Side-chain substitutions in a nanobody against ribosomal protein bS20

The starting design is a 116-residue nanobody (VHH) modelled against a helical surface of bS20, a protein of the bacterial small ribosomal subunit. All structures here are computer models, and all effects on binding are predicted rather than measured.

Target sequence: MASSEEKRYQQSVKRHDRNQSVKSRLKTTIKKVIAATEAKDPAATETELRLAASELQKAGRKRILHPNTASRRVARLSRLVQKSKSAAVSA

Starting nanobody: QVQLQESGGGLVQAGGSLRLSCVASGRSIEDSRMVWFRQAPGKERKFVAAILDRNTNYAESVKGRFTISRDNAKNTVHLQMNSLKPEDTAVYYCHSIDILDLEGYWGKGTQVTVSS

Backbone model:
Amino acid sequence: MASSEEKRYQQSVKRHDRNQSVKSRLKTTIKKVIAATEAKDPAATETELRLAASELQKAGRKRILHPNTASRRVARLSRLVQKSKSAAVSA
Amino acid sequence: QVQLQESGGGLVQAGGSLRLSCVASGRSIEDSRMVWFRQAPGKERKFVAAILDRNTNYAESVKGRFTISRDNAKNTVHLQMNSLKPEDTAVYYCHSIDILDLEGYWGKGTQVTVSS
Repeated sequence: MASSEEKRYQQSVKRHDRNQSVKSRLKTTIKKVIAATEAKDPAATETELRLAASELQKAGRKRILHPNTASRRVARLSRLVQKSKSAAVSA
Repeated sequence: QVQLQESGGGLVQAGGSLRLSCVASGRSIEDSRMVWFRQAPGKERKFVAAILDRNTNYAESVKGRFTISRDNAKNTVHLQMNSLKPEDTAVYYCHSIDILDLEGYWGKGTQVTVSS
């Protein structure tokens, strides 16, 4: 039988693992946006941006990220996409 | 707080080579998109090259001549510039974007001058 201290430790490891899994998924999602902009694929870029914004906002609602942090990161990612559209057009 | 410091600029004759370095402090660049931009006198700052993980991307005007690379152990990104042309003359800036928080930081720039 697991002790009370071992049960608390196992629960803290589970919380840490969940948070790291979400952060890893967020990185992957954001990398997909960047890859689409570098491939100069506007349709894929818009699709991936929408998905990444949804994941960031979900992380904010679940308090894995502070809601203000999630909103700020969505805005920054949108700006990055908009800047890549401008560079692609003028190039 | 991330600080970026470029080095390796200078004066070089057309056809020559230079190697730029950008050393980051304050945060590991392992999970960052690292970018080189350049700004010629009187012109807007323009994209040159980027690296994220193992993926690289180049402006068309430098493909085949410039190579971006990173050394995560030294927290440094490099730009190897070969077959330099007078039109490569510019201040070269290092730019860092952390993938998770999407914060961007700029270096102070290093001057590259290519004489004919």

Residues are numbered sequentially along each chain, not by an antibody scheme. In the nanobody's CDR1, Asp31 forms a salt bridge with target Lys27, while Arg33 lies against target Ile34 and pairs with Glu38. In CDR2, Leu52 rests on target Lys31 and Ile34, Asp53 pairs with that lysine, and Asn57 touches target Glu38.

In CDR3, Ile99, Leu100 and Leu102 together cover target Lys23, Leu26, Lys27, Ile30, Lys31, Arg73, Arg76 and Leu77. Binder Leu100 and Asp101 make backbone hydrogen bonds to target Arg73 and Arg76, respectively, and binder Glu103 forms a salt bridge with the latter. Each design below is made from, and compared with, the best one so far, called the parent.

Design 1. Predicted binding with Asp31Glu and Leu102Ile worsens sharply. The first substitution lengthens the acid that pairs with target Lys27. The second moves a branch closer to the backbone in the residue lying against target Arg73, Arg76 and Leu77. Both are chemically conservative, yet no reliable bound arrangement emerges, and their effects cannot be separated. The parent is retained.

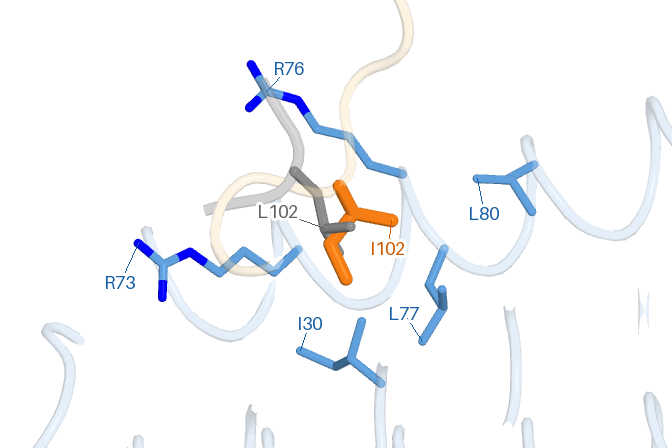
Leu102Ile near target Ile30, Arg73, Arg76, Leu77 and Leu80, with the old side chain gray, the new one orange and target residues blue, as in all the close-ups. Dashes in these pictures mark polar contacts in a single prediction; the text goes by what most predictions agree on, which may be fewer bonds.

Design 2. With Leu102Asp in place, the binder is predicted to underperform the parent. The aspartate forms salt bridges with target Arg73 and Arg76 but loses the leucine's contact with Leu77. The nanobody shifts, gaining some contacts elsewhere while its Asp101 and Glu103 let go of target Arg76. The new charge pairs apparently do not repay the lost nonpolar packing and the displacement, so Leu102 stays.

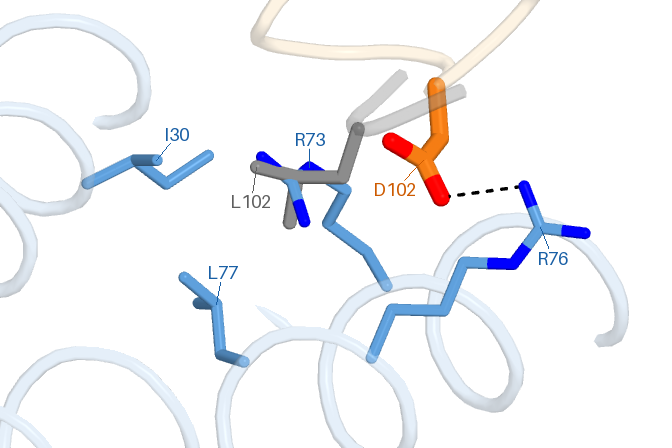
Leu102Asp with target Ile30, Arg73, Arg76 and Leu77.

Design 3. Once Asp53Tyr is present, the binder's hold on the target is expected to loosen. Tyrosine can lie against target Lys31 but cannot replace the aspartate's salt bridge to it. Binder Leu52 and Ile99 also lose contact with this lysine, which suggests that the acid helps keep it positioned for its neighbours. Asp53 is kept.

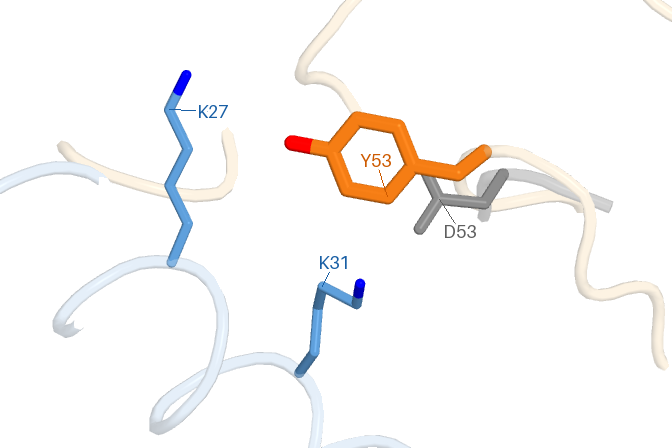
Asp53Tyr with target Lys27 and Lys31.

Design 4. Modelled binding with Arg33Glu and Leu100Phe deteriorates severely, and no dependable pose is found. Position 33 now presents a negative charge where it had paired with target Glu38. Position 100 carries a rigid ring where leucine had fitted against target Lys23, Leu26 and Lys27. Repulsion and crowding are both plausible causes, and neither substitution is carried forward.

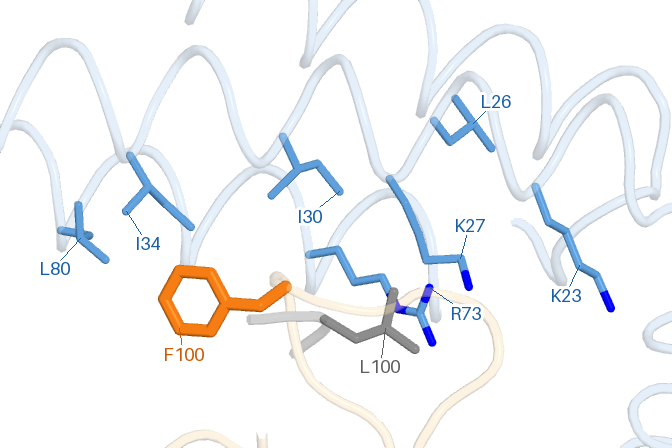
Leu100Phe with target Lys23, Leu26, Lys27, Ile30, Ile34, Arg73 and Leu80.

Design 5. Carrying Ile97Pro and Leu102Lys, the binder falls far below the parent in the prediction. Binder Ile97 only grazes target Leu80, but a proline there could distort CDR3. Lysine at 102 would bring a positive charge to target Arg73 and Arg76. With no trustworthy model of the complex, either explanation remains conjecture, and the parent stands.

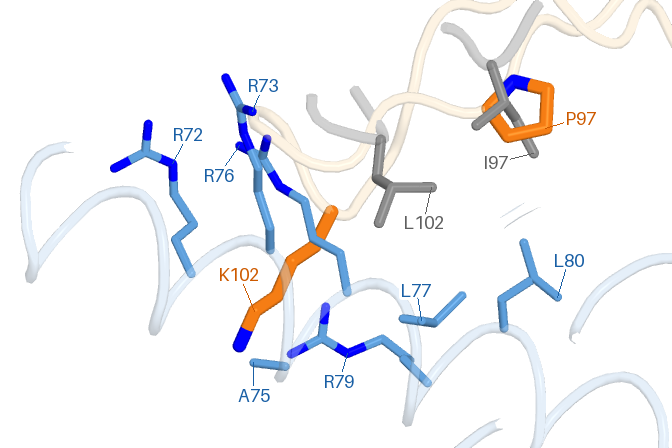
Leu102Lys and Ile97Pro, laid onto the parent's pose, with target Arg72, Arg73, Ala75, Arg76, Leu77, Arg79 and Leu80.

Design 6. Given Leu100Ile, the binder's predicted grip weakens. The backbone hydrogen bond to target Arg73 survives, but the packing against Lys23, Leu26 and Lys27 disappears. Because the two side chains are isomers, shape is the likely cause: leucine branches farther from the backbone and seems better able to reach this surface. Leu100 remains.

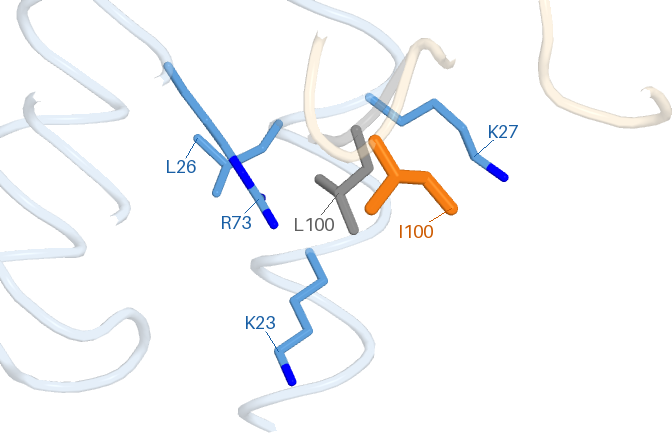
Leu100Ile with target Lys23, Leu26, Lys27 and Arg73.

Design 7. Predicted binding with Ile97Leu improves. Like the isoleucine, the leucine only brushes target Leu80, so its own contacts do not explain the gain. Elsewhere, binder Asp31 acquires a salt bridge with target Lys31, perhaps through a small adjustment in how the loops sit. This design becomes the parent.

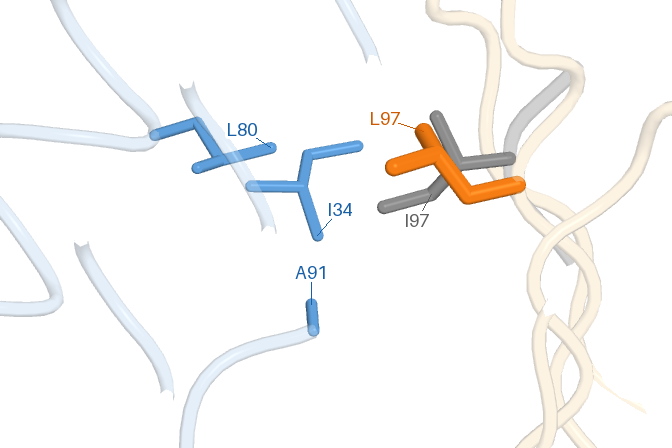
Ile97Leu with target Ile34, Leu80 and Ala91.

Design 8. With Asp53Asn in place, the binder is computed to fall short of the parent. Asparagine is nearly the same size as aspartate and still lies against target Lys31, but it offers a neutral hydrogen bond instead of a salt bridge. Taken with the tyrosine of design 3, this points to the negative charge as the useful feature. Asp53 again stays.

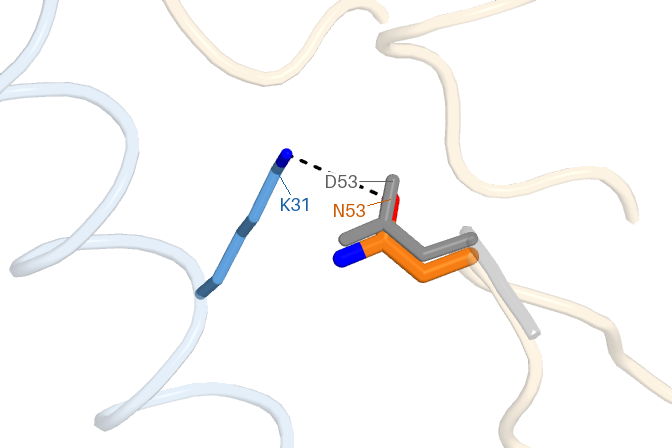
Asp53Asn with target Lys31.

Design 9. When Asp101Ser and Leu102Asp are both present, the modelled hold slackens. As in design 2, Asp102 pairs with target Arg73 and Arg76, contact with Leu77 is lost, and the nanobody shifts. The backbone hydrogen bond at binder position 101 moves from target Arg76 to Arg72, and binder Glu103 loses its salt bridge. The serine evidently does not rescue the aspartate, and both are discarded.

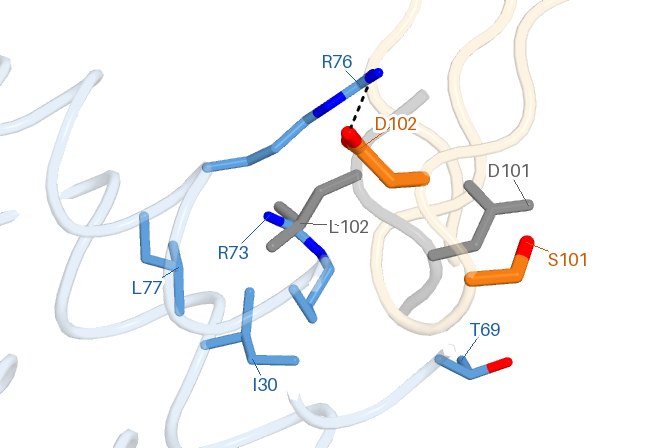
Leu102Asp and Asp101Ser with target Ile30, Thr69, Arg73, Arg76 and Leu77.

Design 10. Computed binding with Ile99Phe worsens greatly. Isoleucine sits against target Lys27, Ile30 and Lys31, whereas phenylalanine leaves the first two and reaches toward Ile34. Binder Asp31 also loses its bridge to target Lys31, and new packing elsewhere fails to compensate. The ring is probably too bulky for the site that isoleucine fills, and Ile99 is retained.

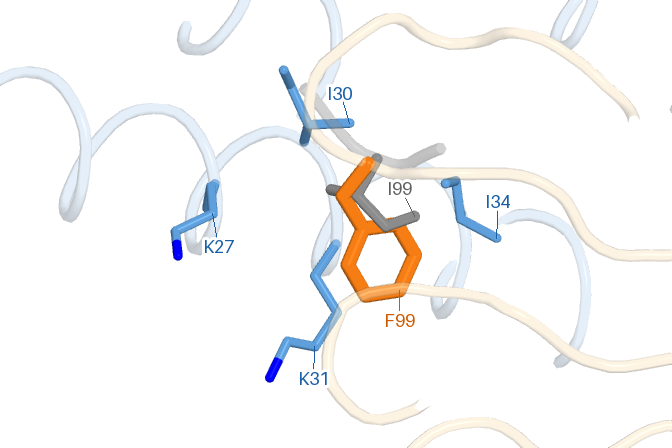
Ile99Phe with target Lys27, Ile30, Lys31 and Ile34.

Design 11. With Asn55Arg and Asp101Gln in place, the binder is predicted to outperform the parent. Where Asn55 had no lasting contact, arginine lies against target Ala35 and forms a salt bridge with Glu38. Gln101 keeps the backbone hydrogen bond to target Arg76 and adds packing against Arg73. Binder Leu102 now reaches target Ile30, although binder Glu103 packs less against Arg76. This comparison cannot divide the credit, and both substitutions pass into the new parent.

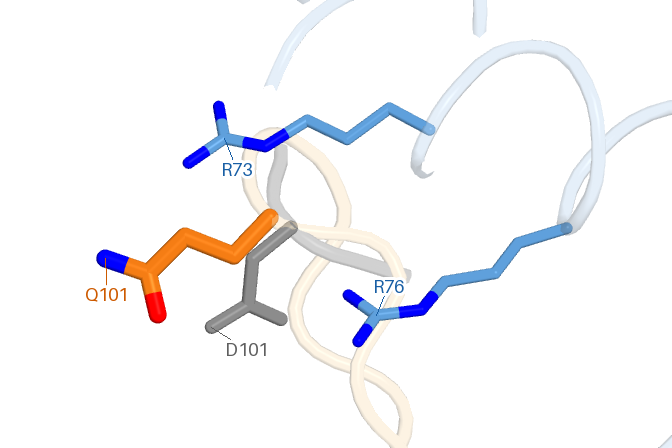
Asp101Gln with target Arg73 and Arg76.

Design 12. Provided Arg33Tyr is present, the binder's hold is expected to stay about the same. Tyrosine preserves the packing on target Ile34, lies against Glu38, and replaces the salt bridge to that glutamate with a hydrogen bond. A large side chain with a polar tip thus seems sufficient, even without a positive charge. With no clear gain, Arg33 is kept.

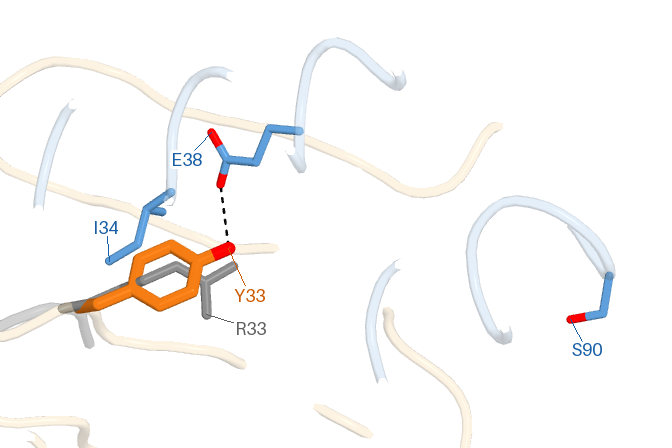
Arg33Tyr with target Ile34, Glu38 and Ser90.

Design 13. Predicted binding with Glu103Ser holds roughly steady. The short serine gives up the salt bridge to target Arg76 and scarcely reaches that residue. The bridge therefore appears to contribute little, as can happen when a charge pair is exposed to water. The parent continues with Glu103.

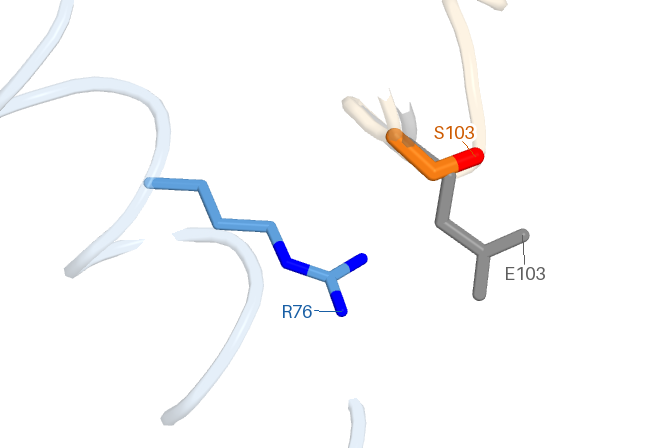
Glu103Ser with target Arg76.

Design 14. Bearing Arg55Leu and Asn57Arg, the binder does less well than the parent in the model. Leu55 still touches target Ala35, and the salt bridge to Glu38 passes from binder position 55 to 57. The new arginine, however, also lies near target Lys40. Repulsion between these positive charges may explain the loss, although the leucine's effect is not isolated. Neither substitution is adopted.

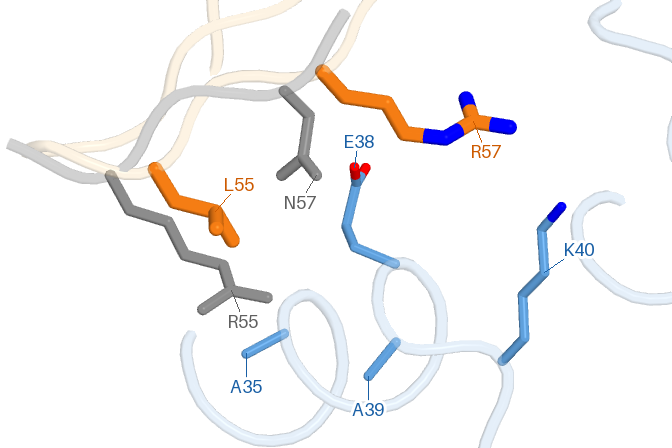
Asn57Arg and Arg55Leu with target Ala35, Glu38, Ala39 and Lys40.

Design 15. Provided Asp98Ala is present, the binder's hold is predicted to tighten. Neither side chain makes a persistent contact with the target, so the contacts offer no explanation. Removing the charge might favor the bound shape of CDR3 or lower the cost of shedding water nearby. Ala98 is carried into the new parent.

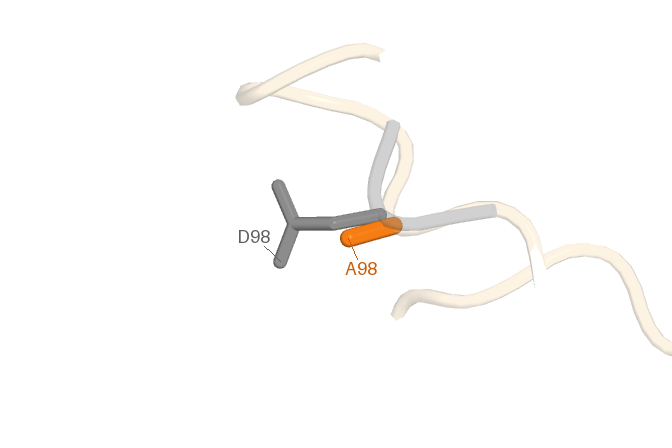
Asp98Ala, with no target residue close enough to be drawn.

Design 16. Modelled binding with Arg33Ala drops steeply. Alanine is too short to keep either the packing on target Ile34 or the interaction with Glu38. Since tyrosine serves about as well as arginine in design 12, the position appears to need reach and bulk, probably with a hydrogen-bond donor at the end. Arg33 stays.

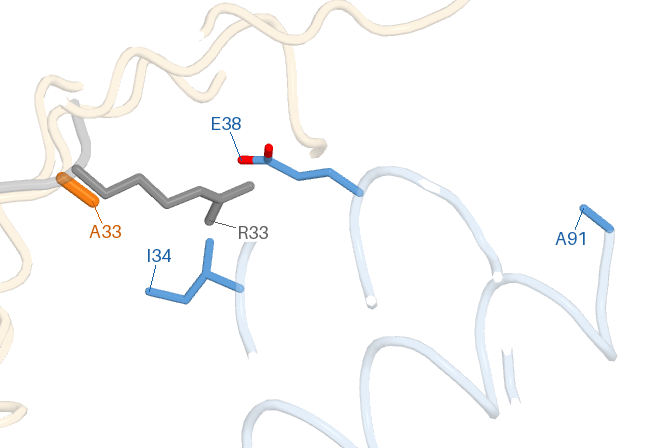
Arg33Ala with target Ile34, Glu38 and Ala91.

Design 17. With Arg55Asn in place, the binder approximately matches the parent in the prediction. Restoring asparagine removes the contact with target Ala35 and the salt bridge to Glu38 at little apparent cost. This suggests that Gln101 supplies most of the gain in design 11, and that the loss in design 14 is not simply due to removing Arg55. The parent is left unchanged.

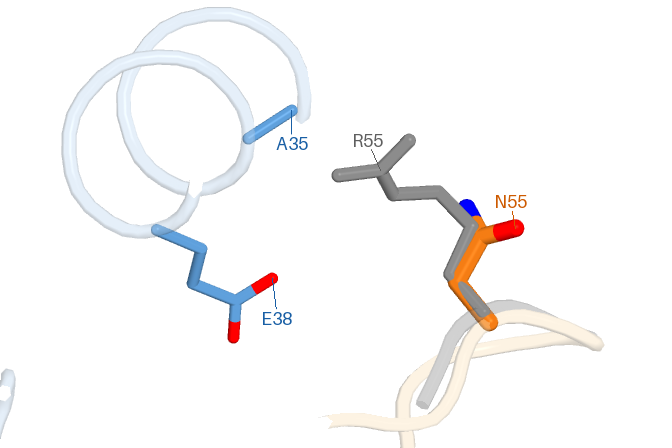
Arg55Asn with target Ala35 and Glu38.

The best overall is design 15, which combines Asn55Arg, Ile97Leu, Asp98Ala and Asp101Gln. It is predicted to bind far better than the starting nanobody, and its interface is modelled with confidence.

Final nanobody: QVQLQESGGGLVQAGGSLRLSCVASGRSIEDSRMVWFRQAPGKERKFVAAILDRRTNYAESVKGRFTISRDNAKNTVHLQMNSLKPEDTAVYYCHSLAILQLEGYWGKGTQVTVSS

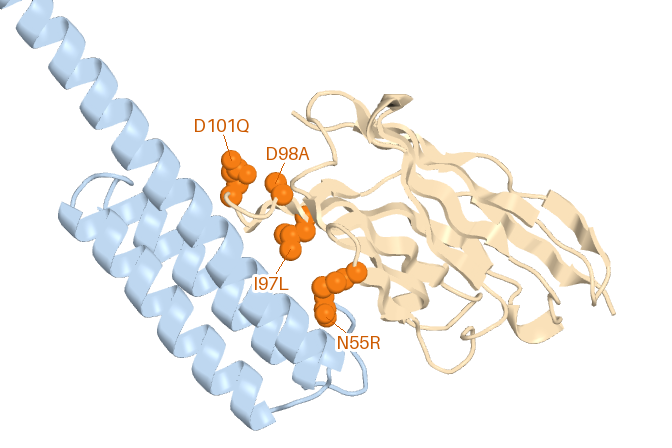
The whole final complex, with the target pale blue, the binder pale orange and the side chains that differ from the start shown as orange spheres.

Against this target, the predictions favor a CDR3 with closely fitted aliphatic side chains. Binder Ile99 suits target Lys27, Ile30 and Lys31; Leu100 suits target Lys23, Leu26 and Lys27; and Leu102 suits target Ile30, Arg73, Arg76 and Leu77. Although this surface is strongly basic, the hydrocarbon stems of its lysines and arginines offer nonpolar packing. In the same loop, the models prefer leucine at 97, alanine at 98 and probably glutamine at 101, while the acid at 103 appears dispensable.

Outside CDR3, the predictions favor aspartate at binder position 53, facing target Lys31, and a large, polar-tipped residue such as arginine or tyrosine at 33, spanning target Ile34 and Glu38. The bridge from binder position 55 seems optional. Binder Asp31 and Leu52 remain in contact, but their contributions are not tested separately.

The models argue against a bulky ring at binder position 99, isoleucine at 100, aspartate at 102, a neutral residue at 53 and a very small one at 33. Less certainly, they also disfavor positive charges placed beside the target's own, at 57 or 102.